Client: The target is interleukin-17 from Callorhinchus milii: MFMKVQLFVCLVFLSWLGQSVEGRTHCAEPSDKKLSQQLRRVTPSYSLNPVLELVADEDLGNSHRMSLREIGEQSTSPWSYRVNSDKTRYPRKLLEAHCLLKACLGADHQIDPTMRSVPFNTTITVLRRREKCKHGTHLYKVAQENIAMFCVCVVP

The starting design is an 80-residue minibinder: MEEYEFFIVANGKKVIRVIRRYDGDDDEDAEDLIRRIREELKKAKGPFIAFRFPKDELTDEVIEELDEIAEALVEEFEKQ

Predicted complex (target, then binder):
């Protein structure tokens, strides 16, 4: 009695697993070229702003504009960039500014605790993956994302 | 002869200053300049960024790039 029941449960589970694997048709990703073209159609101003060009660069590290990283370190509110990764967003990787100090640098190149370094955020346009497929391919929609572009000094 | 150049973006304005150190007769410390600018910016009630560069590290290409970045920073400040 027990052997027949366990065998039946195993066969049902194996049938379920087989159906799940065969029925697991998933959406493919559009090509990066297609997504890049779609994004550029809605963000023509990015090419006129070197900060936006840097943070929204689809190919991080290939830009000849690495000067913002070096310039950020020369600031009195110094910052560096960290990679922000998201598999459901295009660009899949963005650069996000990270303040290196909580305070600012003063005239003596020492920390001045009377001023704070804070992120300066802007809203950028991205493509966000929808949950629905169309013809076996993921659809992307225009979306907005808040990202730190650099750090500034503020006087509390 | 040692010279410094500062790019300052505050309250949506760009301020570029060139500081030149002379042979000991007329000398301005970059730290003193930053301190003075900070005091003025406290009166302005706004976020600011300042940069410090030794002049001998500033090529024409770097200066042009700094100018483009400063204009972009002004634009971003104005959005706030």
């Amino acid at each position: 009695m027990f052997m027949k029941v366990q065998l039946f449960v195993c066969l049902v589970f194996l049938s379920w697993l087989g159906q799940s694997v065969e029925g697991r048709t998933h959406c493919a990703e559009p090509s990066d070229k297609k997504l890049s073209q779609q994004l550029r159609r809605v963000t023509p101003s990015y090419s006129l702003n070197p900060v936006l060009e840097l943070v929204a660069d689809e190919d991080l590290g290939n830009s000849h504009r690495m000067s913002l990283r070096e310039i950020g370190e020369q600031s009195t509110s110094p910052w560096s960039y960290r990679v922000n990764s998201d598999k459901t967003r295009y660009p899949r990787k963005l650069l996000e500014a990270h303040c290196l100090l909580k305070a600012c640098l003063g005239a003596d190149h020492q920390i001045d605790p009377t001023m704070r370094s804070v992120p300066f955020n802007t809203t950028i346009t991205v493509l966000r993956r929808r949950e629905k497929c169309k013809h076996g391919t993921h659809l992307y929609k225009v979306a907005q994302e808040n990202i730190a572009m650099f750090c500034v000094c503020v006087v509390p | 002869m040692e010279e410094y150049e500062f790019f300052i973006v505050a309250n949506g304005k760009k301020v570029i200053r060139v500081i030149r150190r002379y042979d000991g007769d007329d000398d301005e410390d970059a730290e003193d300049l930053i301190r003075r600018i900070r005091e003025e910016l406290k009166k302005a009630k706004g976020p600011f960024i300042a940069f410090r560069f030794p002049k001998d590290e500033l090529t024409d290409e770097v200066i042009e790039e700094l100018d483009e970045i400063a204009e972009a920073l002004v634009e971003e400040f104005e959005k706030q």

How does it sit?

Consultant: All structures and binding changes here are computed predictions, not measurements. The binder lays its third strand along the target, with backbone hydrogen bonds from F48 to target C153 and from A50 to target T76. Binder F51 rests against target I71, S75 and W79. From the binder's second helix, L73 meets target F150, while E76 and F77 meet target F120. Its first helix reaches target A107 through E31 and I34.

Client: If you tried E31→Q, D32→P and P47→E in the binder, what would you anticipate for binding?

Consultant: A large predicted decline, with no reliable pose. Binder P47 originally touches target V152, a nonpolar neighbor that may not suit glutamate. Binder D32 has no steady contact, but proline could disrupt its helix. No single replacement can be blamed.

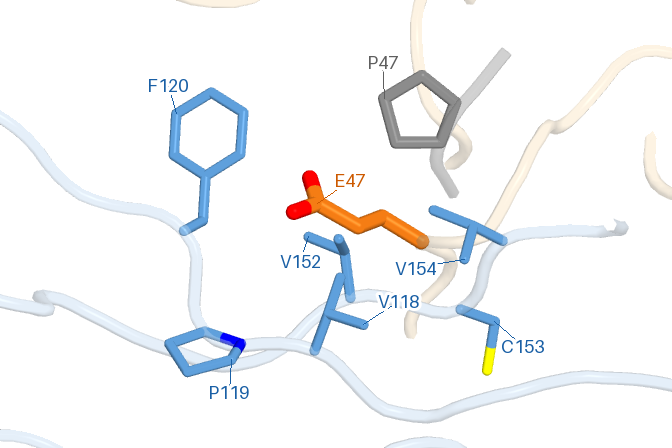
P47→E is overlaid on the parent pose near target F120 and V152, with the old side chain gray, the new one orange and target residues blue. These views use one predicted model apiece and draw its polar contacts as dashes; only those that persist from model to model count as bonds in the text.

Client: A72→E, L73→W and F77→Y: keep or toss, binding-wise?

Consultant: Toss; predicted binding worsens sharply, and the placement becomes uncertain. Binder L73 and F77 normally lie against target F150 and F120. Extra bulk, a hydroxyl and a nearby charge may be too much for that hydrophobic patch.

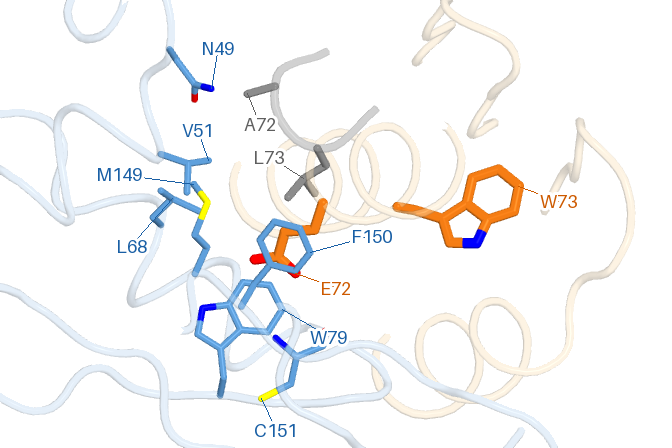
A72→E and L73→W are overlaid on the parent pose near target V51, W79 and F150.

Client: With F48→Q, F51→S and E76→L, does the binder become less sticky toward the target?

Consultant: Yes, it is predicted to be less sticky, and no dependable pose emerges. The design gives up the rings that cover target M115, C153, I71 and W79, plus a hydrogen bond to target T122. Any of those losses could matter.

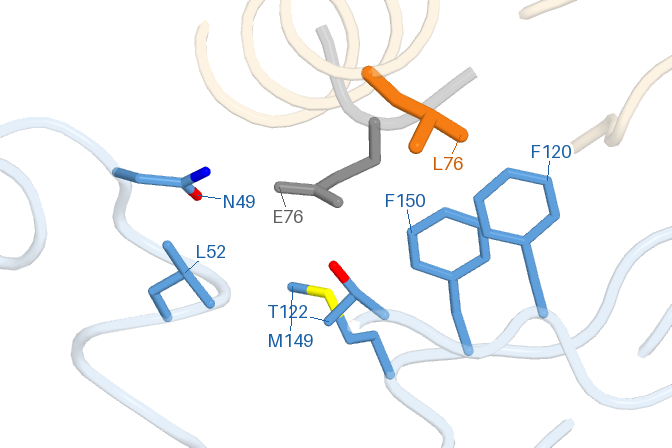
E76→L is overlaid on the parent pose near target F120, T122 and M149.

Client: What would you anticipate from E76→V alone?

Consultant: Essentially no change in predicted binding, so the parent sequence stays. Valine still touches target F120 but loses the hydrogen bond to target T122, and binder E65 loses its salt bridge to target R65. Neither polar link appears essential.

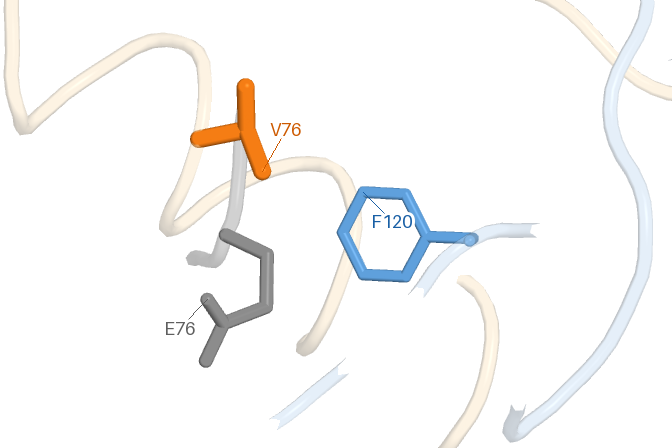
E76→V is shown beside target F120, with the parent overlaid on the new pose.

Client: F51→I, R52→N and L73→D: keep or toss?

Consultant: Toss; computed binding is far worse, with no trustworthy pose. Aspartate puts a charge where leucine meets target F150, which is probably costly. The design also removes the ring against target W79 and the arginine that hydrogen-bonds to target H109.

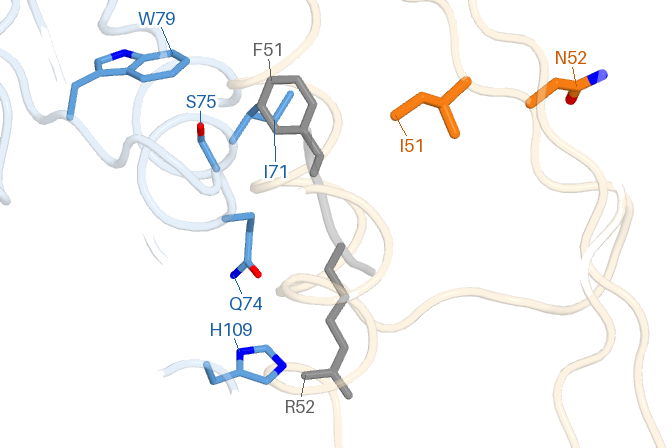
F51→I and R52→N are overlaid on the parent pose near target I71, W79 and H109.

Client: Does E31→L make the binder less sticky?

Consultant: Yes, much less in the prediction, which no longer settles on a pose. Binder E31 simply rests against target A107, so its contacts don't explain a loss this large.

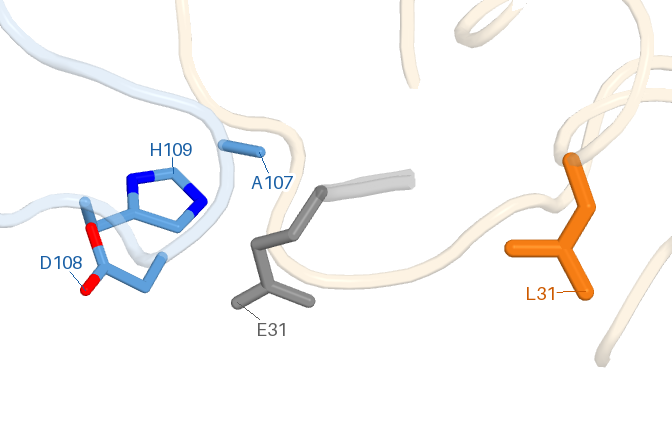
E31→L is overlaid on the parent pose near target A107, D108 and H109.

Client: If you tried P47→Y, F51→Y and Q80→K, what would you expect?

Consultant: A decline in predicted binding. Binder Y47 keeps target V152 and adds target F120, binder Y51 keeps the phenylalanine's partners, and position 80 still makes no steady contact. Binder E31 now sits near target D108, so repulsion between the acids may contribute, as might the new hydroxyls.

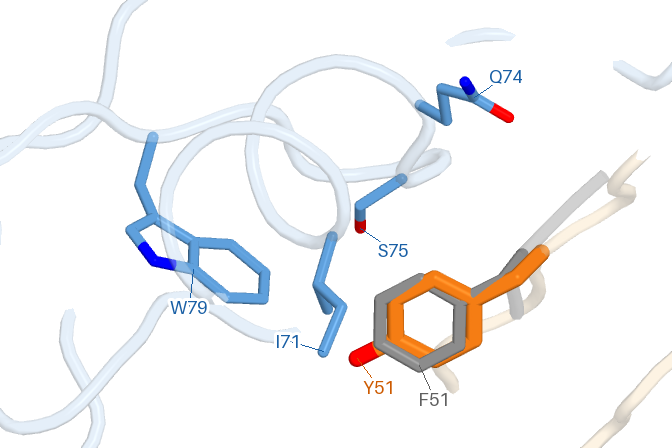
F51→Y is shown with target I71, Q74, S75 and W79.

Client: E31→A, F51→Y and F53→V: keep or toss?

Consultant: Toss; modelled binding worsens, and the pose is unreliable. The replacements alter side chains that touch target A107, W79 and Q74, respectively, and their effects can't be separated.

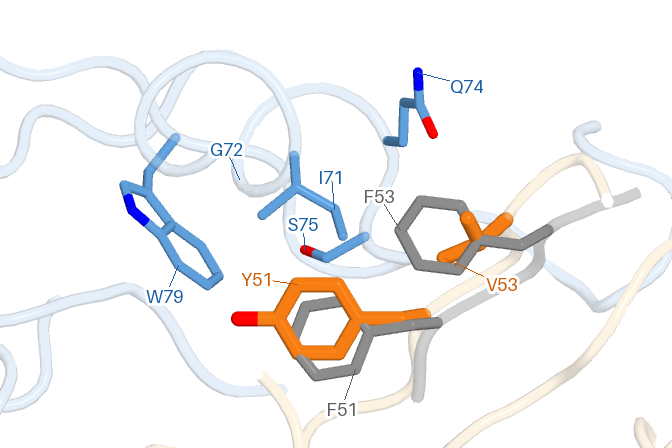
F51→Y and F53→V are shown with target I71, Q74 and W79.

Client: With L73→M, does the binder become less sticky?

Consultant: No, it is predicted to become stickier, and this design becomes the parent sequence. Leucine touches target F150, whereas methionine also reaches target F120 and V152. Its longer, flexible side chain probably fits that hydrophobic patch better. The gain comes despite losing the salt bridge from binder E65 to target R65.

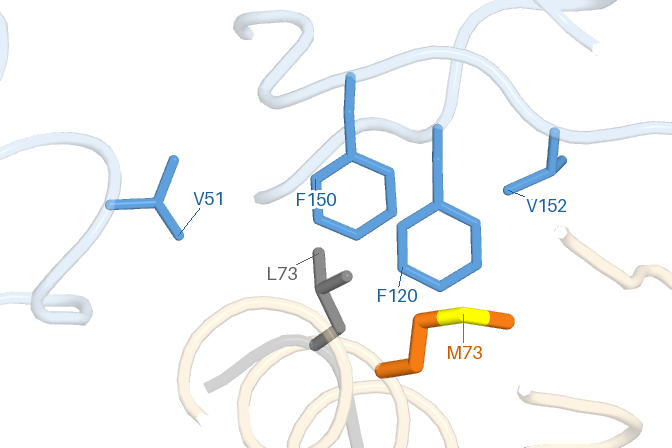
L73→M is shown with target V51, F120, F150 and V152.

Client: What would you anticipate from adding P47→M, I49→V and A50→G?

Consultant: A predicted improvement, so all three join the parent sequence. Binder M47 keeps target V152 and adds target F120. The smaller V49 only grazes target S75 and W79, where isoleucine sits snugly. Binder G50 retains the backbone bonding to target T76 and adds a hydrogen bond to target S75. Smaller side chains may let the strand settle closer, though no replacement is tested alone.

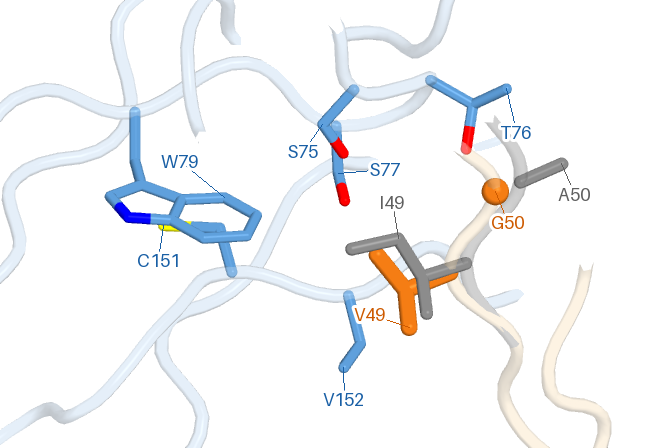
I49→V and A50→G are shown with target S75, T76, W79 and V152.

Client: A72→N: keep or toss?

Consultant: Either. Predicted binding is about the same, so the parent sequence retains alanine. Asparagine turns a glancing contact with target P50 into a firmer one, and binder R38 gains a hydrogen bond to target T114, without evident benefit.

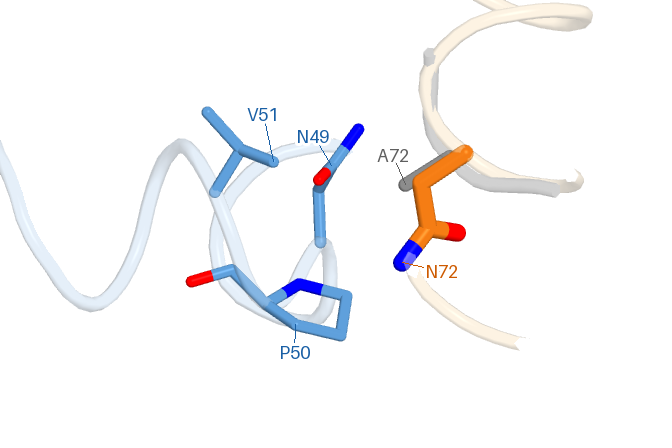
A72→N is shown with target N49, P50 and V51.

Client: With D27→L, E40→K and D67→E, is the binder less sticky?

Consultant: No, about equally sticky as modelled, and none is carried forward. Binder L27 newly reaches target A107 from a loop, while positions 40 and 67 still lack steady contacts. Possibly offsetting that gain, binder E31 approaches the like-charged target D108, and binder R52 loses a hydrogen bond to target G106.

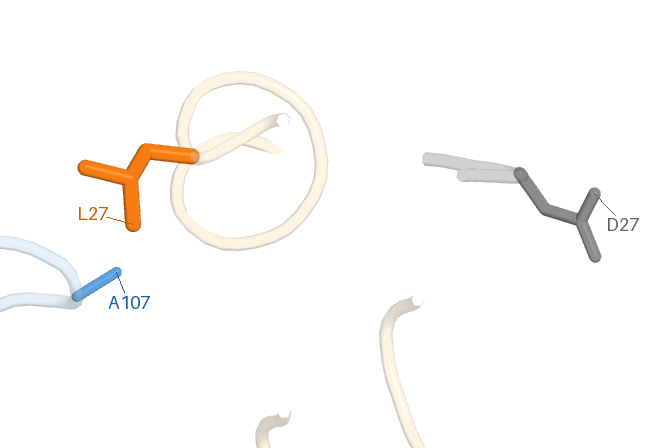
D27→L is shown beside target A107, with the parent overlaid on the new pose.

Client: If you tried K42→Y, F51→Y and I69→M, what would you anticipate?

Consultant: A decline in computed binding. Binder Y42 sits more firmly against target V155, binder Y51 adds target Q74, and binder M69 trades target I71 for target W79 and F150. Those contacts don't explain the loss. Every design with F51→Y so far fares worse, hinting that the hydroxyl is unwelcome, but other replacements accompany it each time.

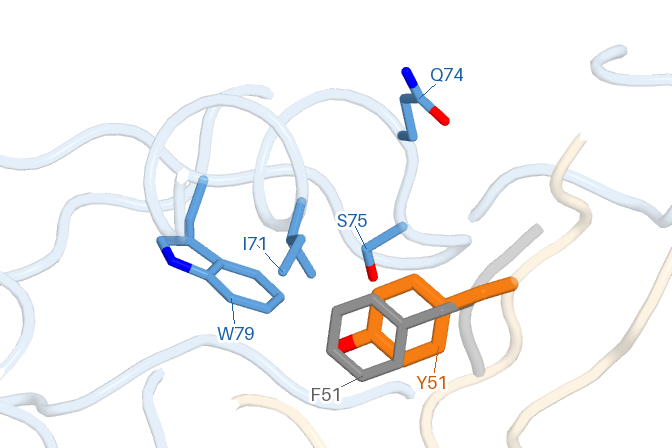
F51→Y is shown among target I71, Q74, S75 and W79.

Client: A72→I, E76→T and F77→V: keep or toss?

Consultant: Toss; predicted binding falls steeply, with no convincing pose. In the parent sequence, F77 spans target F120, F150 and V152, probably beyond valine's reach. All three new side chains also branch at the beta carbon, which tends to destabilize a helix.

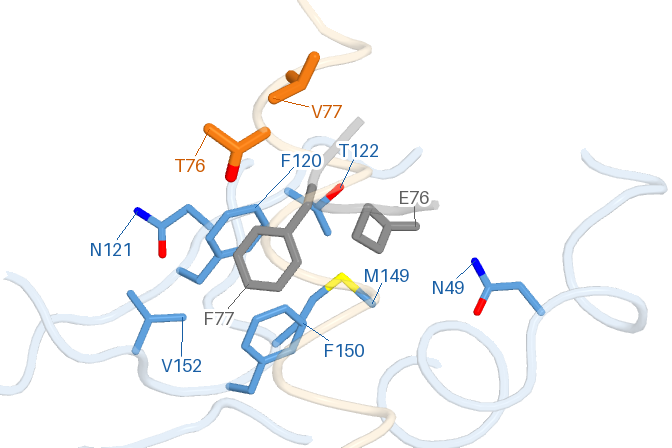
F77→V and E76→T are overlaid on the parent pose near target F120, T122 and F150.

Client: Do E31→W, F48→L and F77→W make the binder less sticky?

Consultant: Yes, far less by prediction, and it can't be placed with confidence. Leucine removes the ring lying against target T76, M115 and C153, while tryptophan at binder position 77 may crowd target F120 and F150. Binder position 31 also loses its charge again.

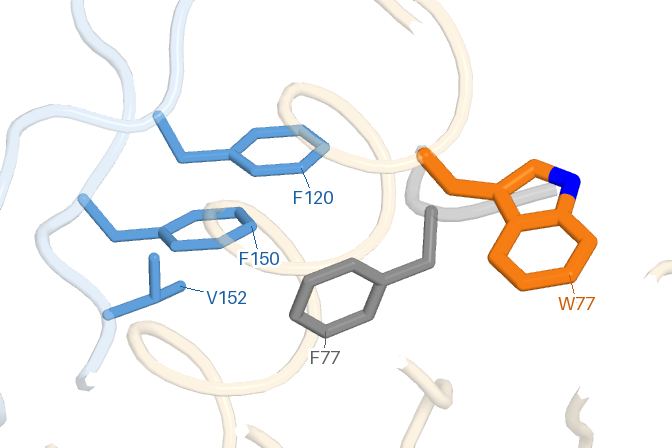
F77→W is overlaid on the parent pose near target F120, F150 and V152.

Client: What outcome would you expect from E31→K?

Consultant: Essentially no predicted change, so the parent sequence keeps E31. Lysine sits more firmly against target A107, while binder R52 loses contacts with target G106 and H109. Since reversing the charge is tolerated and leucine, in an earlier parent sequence, is not, this position may prefer a charged side chain of either sign.

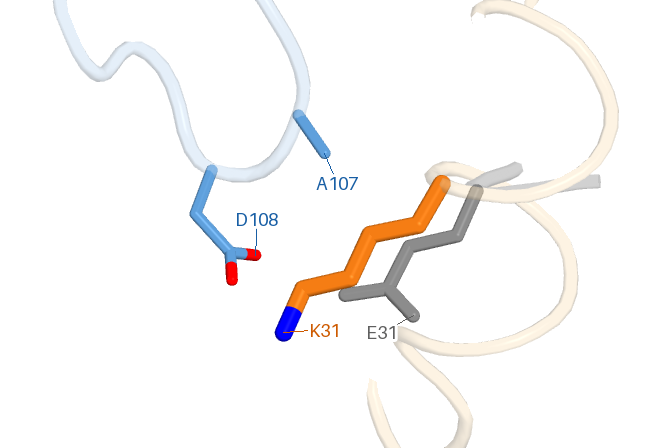
E31→K is shown with target A107 and D108.

Client: I34→E, F48→Y and L58→F: keep or toss?

Consultant: Keep; predicted binding improves, and all three enter the parent sequence. Binder Y48 preserves the packing against target T76, M115 and C153, along with the backbone bond. Binder E34 gives up isoleucine's contact with target A107, and loop position 58 has no steady contact before or after. Elsewhere, binder A72 and E76 gain packing against target M149 and T122, while binder R52 loses hydrogen bonds to target Q74 and G106. These mixed changes leave the cause unclear.

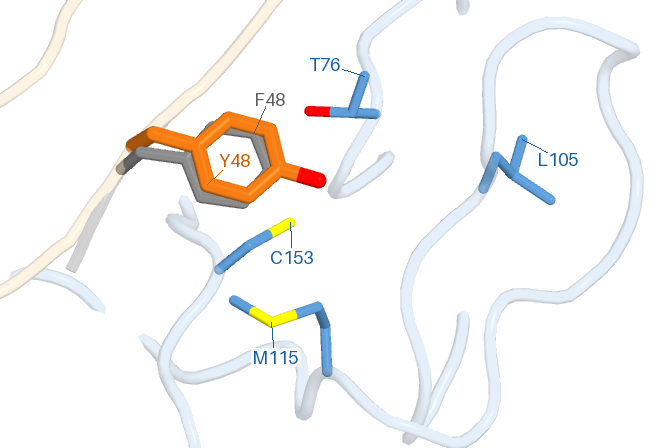
F48→Y is shown with target T76, L105, M115 and C153.

Client: With D27→L alone, does the binder become less sticky?

Consultant: Yes, it is predicted to be far less sticky, with no reliable pose, so D27 stays. This loop aspartate has no steady target contact to explain the loss. The same replacement is tolerated alongside E40→K and D67→E in the previous parent sequence, so its effect seems to depend on context.

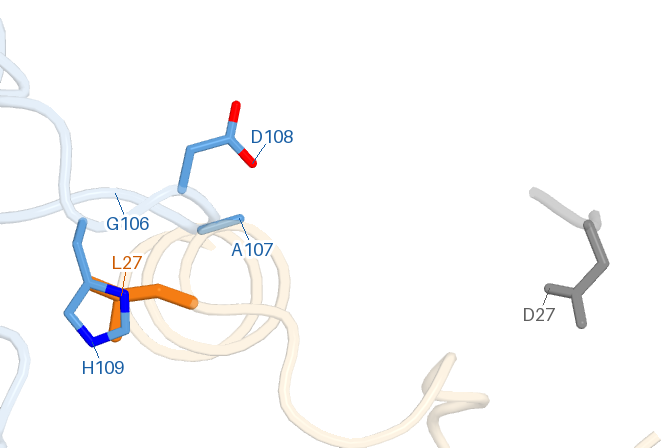
D27→L is overlaid on the parent pose near target G106, A107, D108 and H109.

Client: Which design comes out best overall?

Consultant: The one carrying I34→E, P47→M, F48→Y, I49→V, A50→G, L58→F and L73→M. Its predicted binding is far better than the starting design's, and its interface is modelled with confidence: MEEYEFFIVANGKKVIRVIRRYDGDDDEDAEDLERRIREELKKAKGMYVGFRFPKDEFTDEVIEELDEIAEAMVEEFEKQ

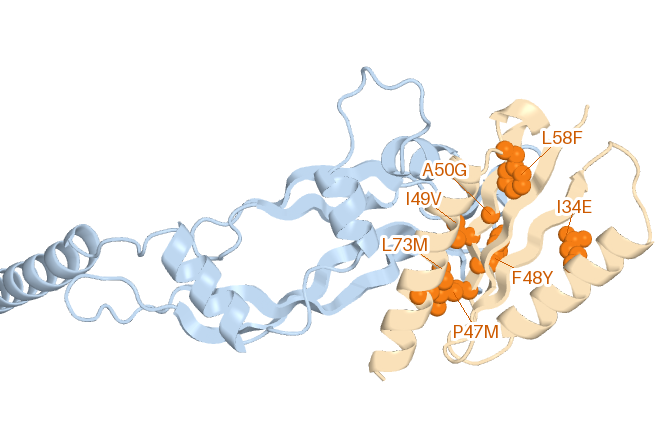
The whole final complex is shown with the target pale blue, the binder pale orange and side chains that differ from the start as orange spheres.

Client: What does this target want from a binder?

Consultant: The predictions favor a strand whose backbone bonds to target C153 and T76 through binder positions 48 and 50. They favor an aromatic ring at 48 against target M115, and phenylalanine at 51 against target I71 and W79. Methionine at 47, valine at 49 and glycine at 50 help as a group.

On the binder's second helix, they favor hydrophobic side chains over target F120 and F150: I69, F77 and especially the flexible M73, the only improvement traced to a single replacement. The hydrogen bond from binder E76 and the salt bridge from binder E65 look dispensable.

They argue for keeping a charge at binder position 31 and aspartate at 27, since leucine at either can be very costly. With less certainty, because these replacements come in groups, they disfavor aspartate or tryptophan at 73, any tested substitute for F51 or F77, and proline or clustered beta-branched residues in the helices.